Interviewer: The target is a nucleotide modification associated domain-containing protein from the DPANN group.

Target sequence: MNEPLMEAIADEVKELLKEKNKSYGDGNITSIGKQGILIRLQEKVERLKNMIEKDIDDKESREDSWKDIIGYGIIGTMVERGGWE

Starting antibody Fv: VH: DVQLQESGPSLVKPSQTLSLTCSVTGDSISILAYSWIRKFPGNRLEYMGFVLPDGGALYNPSLKSRISITRDTSKNQYYLDLNSVTTEDTATYYCANDVLDYWGQGTLVTVSA VL: DIVLTQSPATLSVTPGNSVSLSCRASQSVRSELHWYQQKSHESPRLLIKYANERASGIPSRFSGSGSGTDFTLSINSVETEDFGMYFCQQDDSDPLTFGGGTKLEIK

Predicted starting complex, target first:
């Protein structure tokens, strides 16, 4: 495994979450609960499936969707642990 | 194969609560969340918020103290309540699904004394 | 909130000619930018999702481009049925926001 690349991607997702948390204020995203987080995650999965099925050549958009899925996974895990706020 | 239809009063007085219903027909099982959007005179669109199957909702901060979006799954209906309206709340109100690709026909609500 | 600024406010065109409509975001929305058409007395209709993907049933004369902050909707060989309002919408950040619209009208 290319550990430096893996670590760089994790850092990018971490910074993305920090920036979005500033925009939302007092945990607005977690007000939609685990079900809401899953719905948002599912939308990103469907986006990726569509891009693969239609052979859409947009690497940047695919990467954005992957990073959003990682981000929602982090948020969901934090909610399970009671640690978002 | 999904249809959304807004209903409610077309005229509301200032300081009252604006209450609208979105009725969903067709195959609604695949639609998990419902949104309300309004269009002001002059063509400005504003996203108001959404509600989830479990009753969780997320609102536009500009409306947070005045808005409530709720649902009755037994009737397949979704509701908008907007409190303390002013003439600035005059708009066409739409309900839509979570990804905003199914929209109702819209209902014009005028706030006037 | 992310502000989407559309220009021009009104665009007059003779059918058969091509046009481009601009949408500029106040901060990056990556590719989470969508385009809607709204004709008189109708509900908004999704045209383009994710900046450049035509929605189902949308004619190939419509295309979208851009990422980040600058986006363009292009209509090649405008037809009379294309006149109406065009809005961009972002869902990269809550709350979802719309642009102010461009009115496409017959010259």
């Amino acid at each position: 495994m290319n550990e430096p690349l893996m670590e760089a991607i994790a850092d990018e997702v971490k910074e993305l979450l920090k920036e979005k948390n500033k925009s939302y204020g007092d945990g607005n995203i977690t007000s939609i609960g685990k079900q809401g987080i899953l719905i948002r995650l599912q939308e990103k999965v469907e986006r990726l499936k569509n891009m693969i099925e239609k052979d859409i050549d947009d690497k940047e958009s695919r990467e954005d969707s992957w990073k959003d899925i990682i981000g929602y996974g982090i948020i969901g895990t934090m909610v399970e642990r009671g640690g978002w706020e | 194969d999904v249809q959304l239809q807004e209903s409610g009063p077309s005229l509301v007085k200032p300081s009252q609560t604006l209450s609208l219903t979105c009725s969903v027909t067709g195959d609604s099982i695949s639609i998990l969340a419902y949104s309300w959007i309004r269009k002001f005179p002059g063509n400005r669109l504003e996203y108001m918020g959404f509600v989830l199957p479990d009753g969780g909702a997320l609102y536009n901060p500009s409306l947070k103290s005045r808005i409530s979006i709720t649902r009755d799954t037994s009737k397949n209906q979704y509701y908008l309540d907007l409190n303390s309206v002013t003439t600035e709340d005059t708009a066409t109100y739409y309900c839509a699904n979570d990804v905003l690709d199914y929209w109702g026909q819209g209902t014009l609500v005028t706030v006037s004394a | 909130d992310i502000v989407l600024t559309q220009s021009p406010a009104t665009l007059s065109v003779t059918p058969g000619n091509s046009v481009s409509l601009s949408c500029r975001a106040s901060q990056s929305v990556r590719s989470e930018l969508h385009w809607y058409q709204q004709k008189s007395h109708e509900s908004p209709r999704l045209l383009i999702k994710y900046a450049n993907e035509r929605a189902s049933g949308i004619p190939s004369r419509f295309s979208g481009s851009g990422s980040g902050t600058d986006f363009t909707l292009s209509i090649n060989s405008v037809e009379t049925e294309d006149f109406g309002m065009y809005f961009c919408q972002q869902d990269d950040s809550d709350p979802l926001t719309f642009g102010g619209g461009t009115k496409l009208e017959i010259k």

Designer: Every structure and binding outcome here comes from computation rather than experiment.

Interviewer: Let's number each chain sequentially, with H: for heavy, L: for light and no prefix for the target. What does H:L52R do?

Designer: It brings a large predicted loss. In CDR-H2, H:L52 rests against I32 and G36 on a target helix. With arginine, the complex cannot be modelled reliably, so there are no new contacts to read. A long, charged side chain probably suits this nonpolar patch poorly.

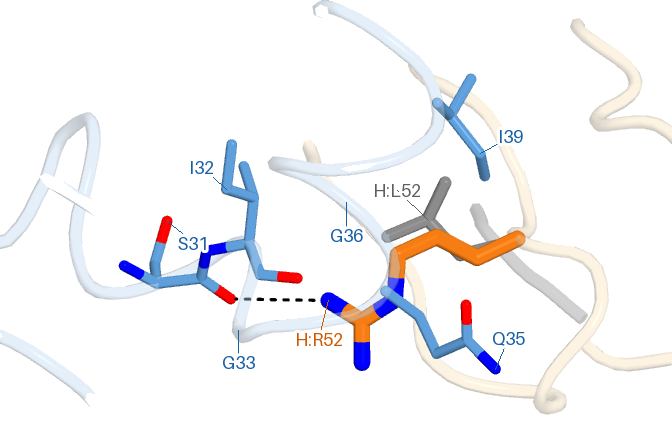
H:L52R near I32, G36 and I39, with the old side chain gray, the new one orange and target residues blue. Here and below, any dashes link polar atoms that lie close in one sampled model; only those that persist from model to model count as bonds in the text.

Interviewer: And next door, H:P53Y?

Designer: Predicted affinity is essentially unchanged. The proline lies against Q35 and I39, while tyrosine keeps the I39 contact and hydrogen-bonds to Q35. There seems to be room for a larger ring but no clear benefit, so proline stays.

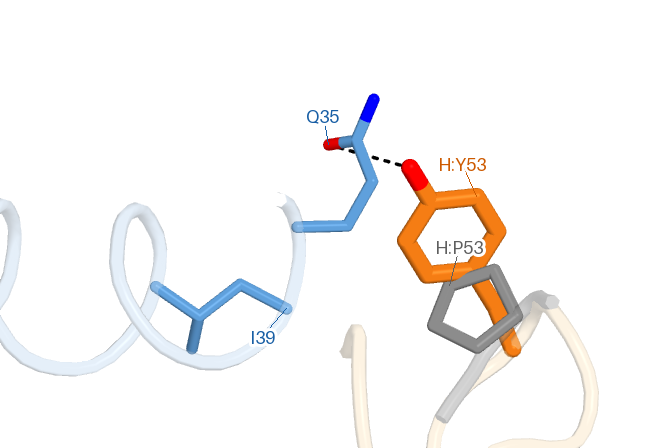
H:P53Y with Q35 and I39.

Interviewer: What about H:P53S/L:R30S?

Designer: That pair ranks worse. Serine replaces both the proline and a CDR-L1 arginine that touches D64 and forms a salt bridge with D68, though it also sits near positive K20 and K44. The resulting pose is uncertain. Small serines may give up useful contact, but neither change can be blamed alone.

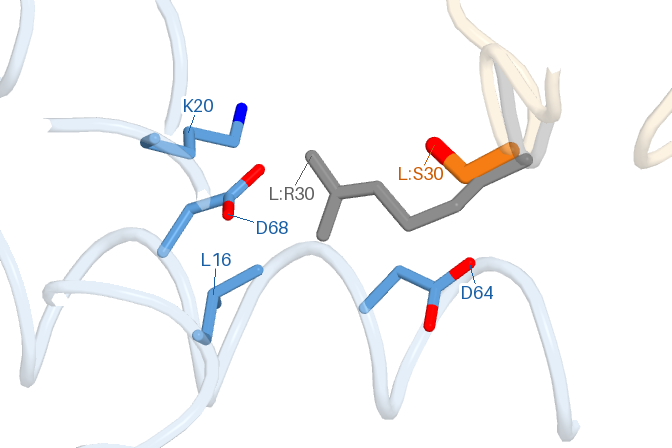
L:R30S with L16, K20, D64 and D68.

Interviewer: Also in CDR-L1, how does L:E32Y fare?

Designer: Predicted affinity rises, and this becomes the baseline. The glutamate has a salt bridge with K44 but lies close to D68, another acid. Tyrosine hydrogen-bonds to both and lies against them and D64. Nearby, L:S31 gains a backbone hydrogen bond to D64, and L:R30 reaches L16. A neutral side chain that can donate and accept hydrogen bonds likely suits these mixed charges better.

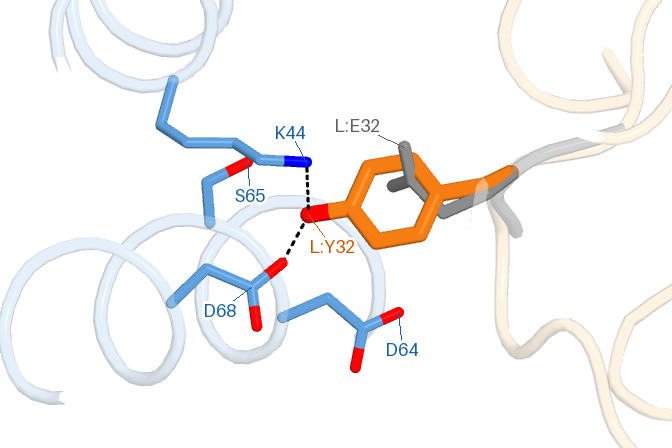
L:E32Y with K44, D64, S65 and D68.

Interviewer: With that tyrosine in place, what does L:E53H do?

Designer: Predicted affinity falls. This CDR-L2 glutamate forms salt bridges with R47 and K54, hydrogen-bonds to N50 and touches I56. Histidine keeps the I56 contact, meets M51 and hydrogen-bonds to D58, but those interactions apparently cannot replace an acid between basic residues. The glutamate stays.

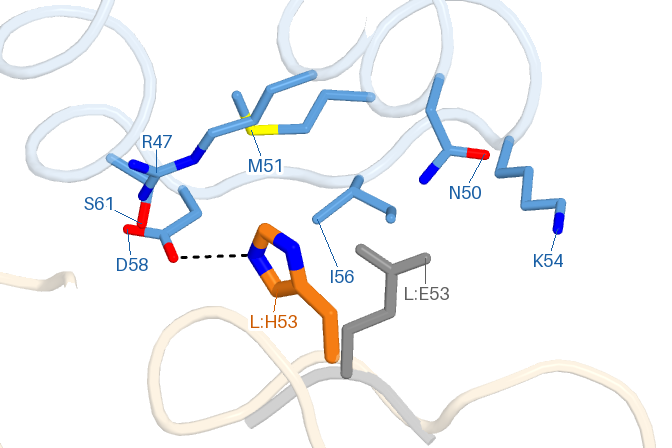
L:E53H with R47, N50, M51, K54, I56 and D58.

Interviewer: And L:Y50I, in the same loop?

Designer: It ranks worse than the baseline. Both side chains touch R47, but with isoleucine, the R47 salt bridge passes from L:E53 to L:D91, and L:D94 loses its hydrogen bond to N28. A flat aromatic ring may support the arginine better than a branched aliphatic group does.

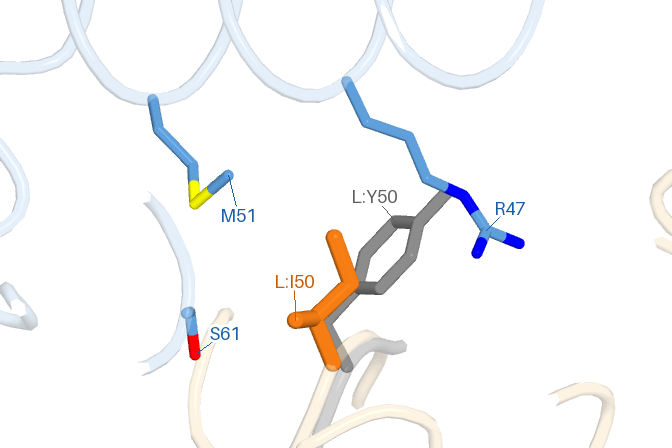
L:Y50I with R47, M51 and S61.

Interviewer: What happens with H:L52H/L:S93L?

Designer: Predicted affinity decreases. The binder shifts, with histidine touching I39 in place of I32 and G36, and H:F50 also leaving I32. In CDR-L3, leucine extends the serine's Y24 contact to K20 and S23. Disruption of the I32 patch would fit the earlier arginine result, though this trial cannot separate the two changes.

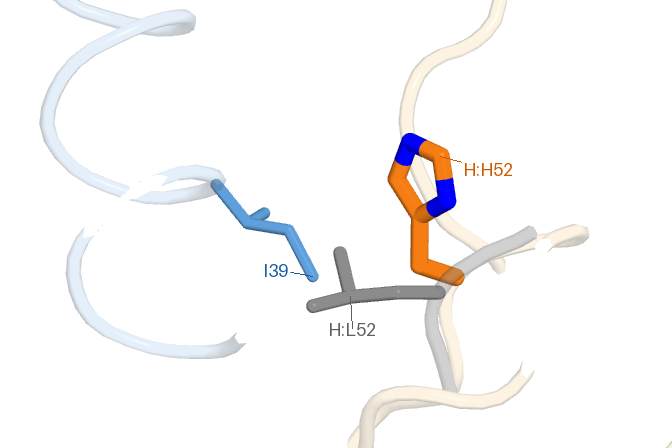
H:L52H near I39, with the old binder laid onto the new pose.

Interviewer: How about H:D54L/H:L58H, both in CDR-H2?

Designer: Together they give a predicted loss. Leucine at H:54 retains the aspartate's contact and backbone hydrogen bond with Q35. Histidine at H:58 still touches N28 and adds a hydrogen bond to it. Since the local interactions survive, the contacts don't explain this result.

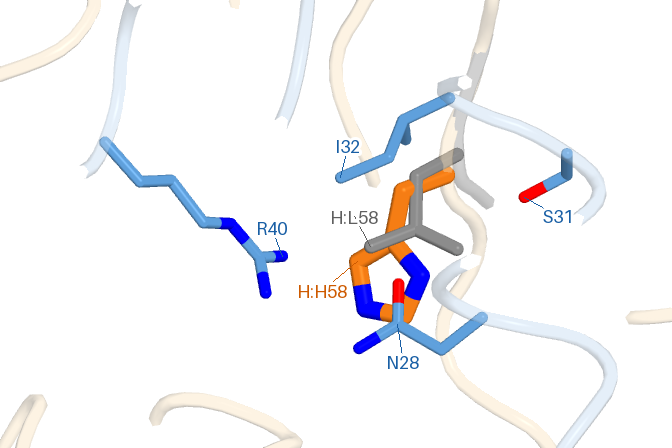
H:L58H with N28, S31, I32 and R40.

Interviewer: Back in CDR-L1, what does L:Y32D do?

Designer: Predicted affinity falls, so tyrosine stays. Aspartate loses the hydrogen bonds to K44 and D68 and the ring's broad contact, while putting a negative charge near D68 again. The neighboring L:S31 bond to D64 goes too. Both acids tried here trail tyrosine, which suggests that bulk and neutrality suit this spot.

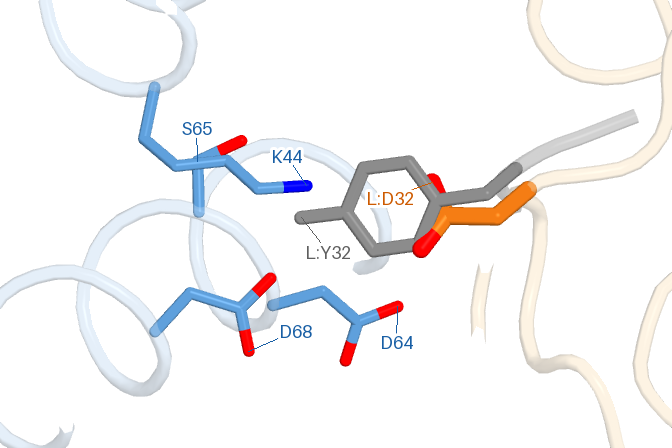
L:Y32D with K44, D64, S65 and D68.

Interviewer: What about L:D94E, in CDR-L3?

Designer: It ranks about level with the baseline. Glutamate keeps the aspartate's salt bridge with R40 and backbone hydrogen bond to Y24, but drops its hydrogen bond to N28. The charge may matter more than the exact length. Aspartate is retained.

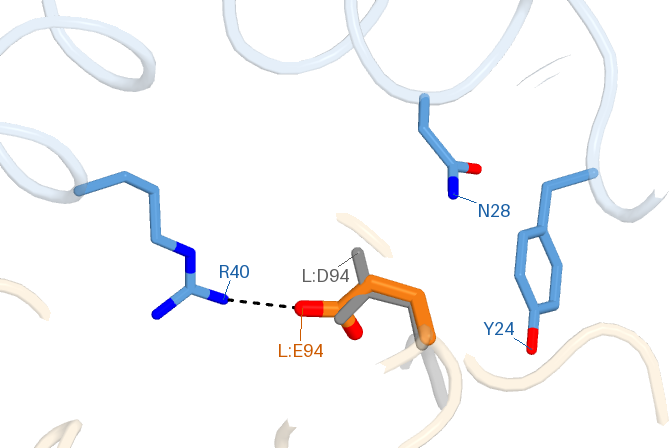
L:D94E with Y24, N28 and R40.

Interviewer: And L:D92A/L:D94L?

Designer: Predicted affinity falls sharply. Also in CDR-L3, L:D92 has a salt bridge and a backbone hydrogen bond with K20, which alanine only grazes. Leucine at L:94 touches Y24 but loses the bonds to Y24, N28 and R40. Leaving those basic residues without their acidic partners is the likely cost, although each change's share is unknown.

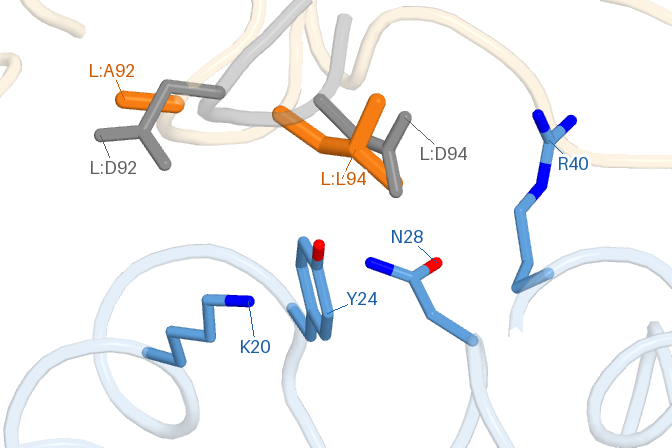
L:D92A/L:D94L with K20, Y24, N28 and R40.

Interviewer: Returning to the heavy chain, what does H:F50M do?

Designer: The result is a predicted loss. At the start of CDR-H2, phenylalanine sits against I32, whereas methionine finds no lasting contact. H:P53 and H:D54 also lose interactions with Q35. The rigid ring may help seat the loop in a way flexible methionine cannot, even though both are hydrophobic.

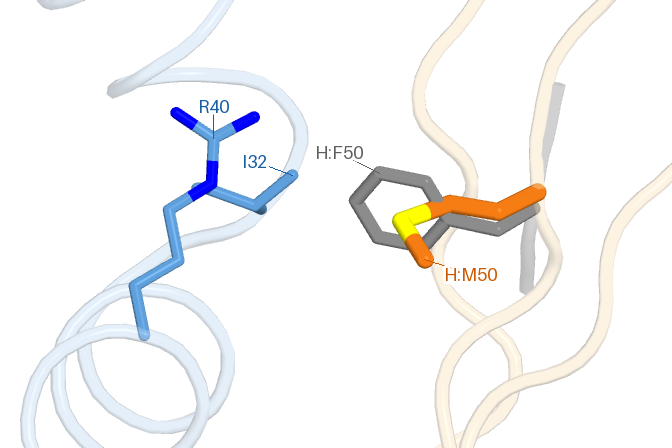
H:F50M with I32 and R40.

Interviewer: How does H:D98R fare, in CDR-H3?

Designer: Predicted affinity increases, making this the new baseline. The aspartate sits close to E43, acid against acid. Arginine lies along E43 and forms a salt bridge with it. It also comes near positive R40, and L:E53 loses its bridge to K54, but turning repulsion into attraction appears to outweigh both.

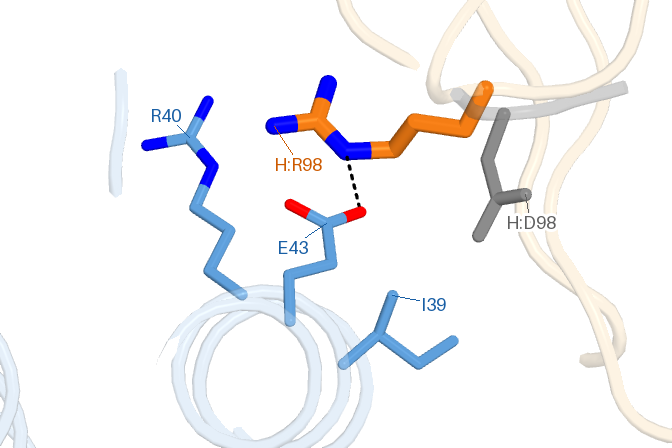
H:D98R with I39, R40 and E43.

Interviewer: On that baseline, what about H:G56E/L:D94V?

Designer: It ranks far worse. In CDR-H2, the glycine hardly meets S31, and glutamate only brushes S31 and I32. Valine at L:94 gives up the R40 salt bridge and N28 hydrogen bond. The contacts point toward that missing acid, though replacing a flexible glycine could carry its own cost.

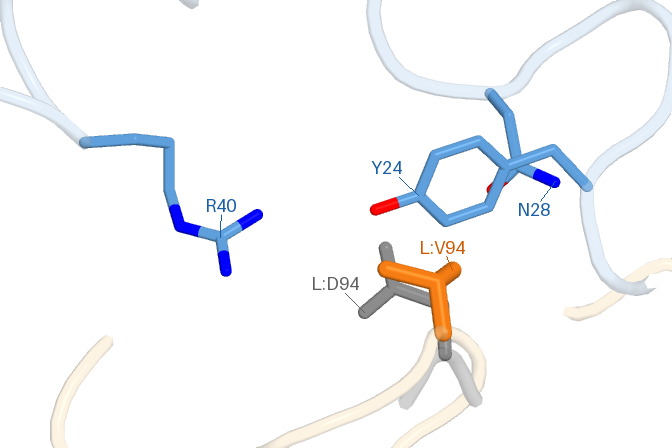
L:D94V with Y24, N28 and R40.

Interviewer: And L:D92R/L:D94N?

Designer: There is a large predicted loss. Arginine at L:92 loses the K20 salt bridge and the backbone hydrogen bonds to K20 and Y24. Asparagine at L:94 resembles aspartate in shape but lacks its charge, and the bonds to R40 and N28 disappear. CDR-L1 also loses contacts with D64. Again, this surface seems to prefer acids, though the changes come as a pair.

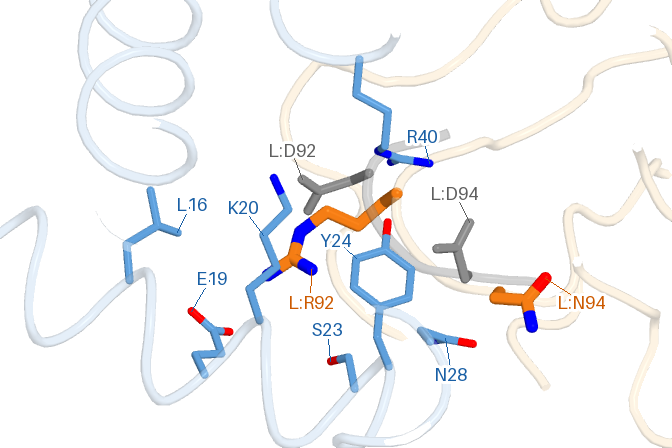
L:D92R/L:D94N with K20, Y24, N28 and R40.

Interviewer: What does L:N52R/L:S93F do?

Designer: It gives a predicted gain, and both changes are kept. In CDR-L2, the asparagine's hydrogen bond to D58 gives way to arginine salt bridges with D58 and E60. At L:93, phenylalanine lies against K20, whereas serine touches Y24. Charge pairing and a ring against lysine's hydrocarbon stem could each help, but neither is tested alone.

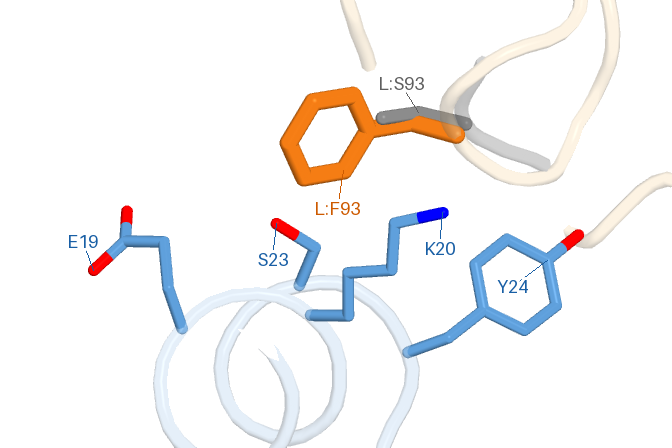
L:S93F with E19, K20, S23 and Y24.

Interviewer: Which design comes out best overall?

Designer: The one carrying H:D98R/L:E32Y/L:N52R/L:S93F. It ranks far better than the start, and its interface is modelled with confidence.

Final sequences: VH: DVQLQESGPSLVKPSQTLSLTCSVTGDSISILAYSWIRKFPGNRLEYMGFVLPDGGALYNPSLKSRISITRDTSKNQYYLDLNSVTTEDTATYYCANRVLDYWGQGTLVTVSA VL: DIVLTQSPATLSVTPGNSVSLSCRASQSVRSYLHWYQQKSHESPRLLIKYARERASGIPSRFSGSGSGTDFTLSINSVETEDFGMYFCQQDDFDPLTFGGGTKLEIK

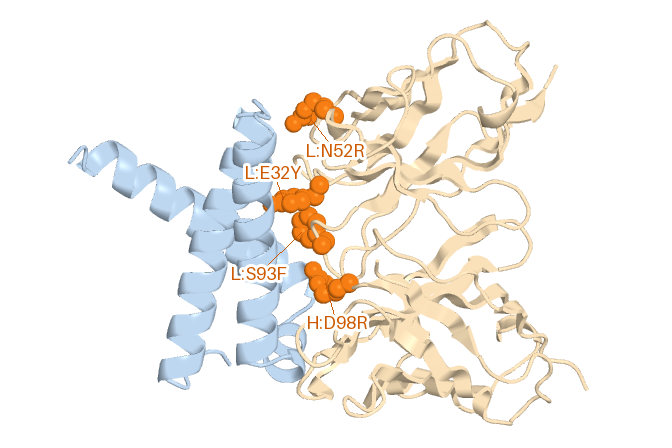
The whole final complex, with the target pale blue, the binder pale orange and side chains that differ from the start as orange spheres.

Interviewer: So what does this target want from a binder?

Designer: The predictions favor matching charges locally across its mostly helical surface. That means acids at L:92 for K20, L:94 for R40 and L:53 for R47, with either aspartate or glutamate tolerated at L:94. Arginine suits H:98, opposite E43. It also appears to suit L:52, beside D58 and E60, although that evidence is shared with phenylalanine at L:93.

Where K44 meets D64 and D68, the predictions favor tyrosine at L:32, with L:R30 pairing with D68 alongside. They also favor tyrosine at L:50 against R47, and nonpolar H:F50 and H:L52 around I32 and G36. H:53 accepts proline or tyrosine.

They argue against an acid at L:32 or H:98, arginine at H:52, and swapping the rings at H:50 and L:50 for methionine and isoleucine, respectively. Stripping acids from CDR-L3 also looks costly: every design lacking one at L:94 shows a large predicted loss, though each carries a second change as well.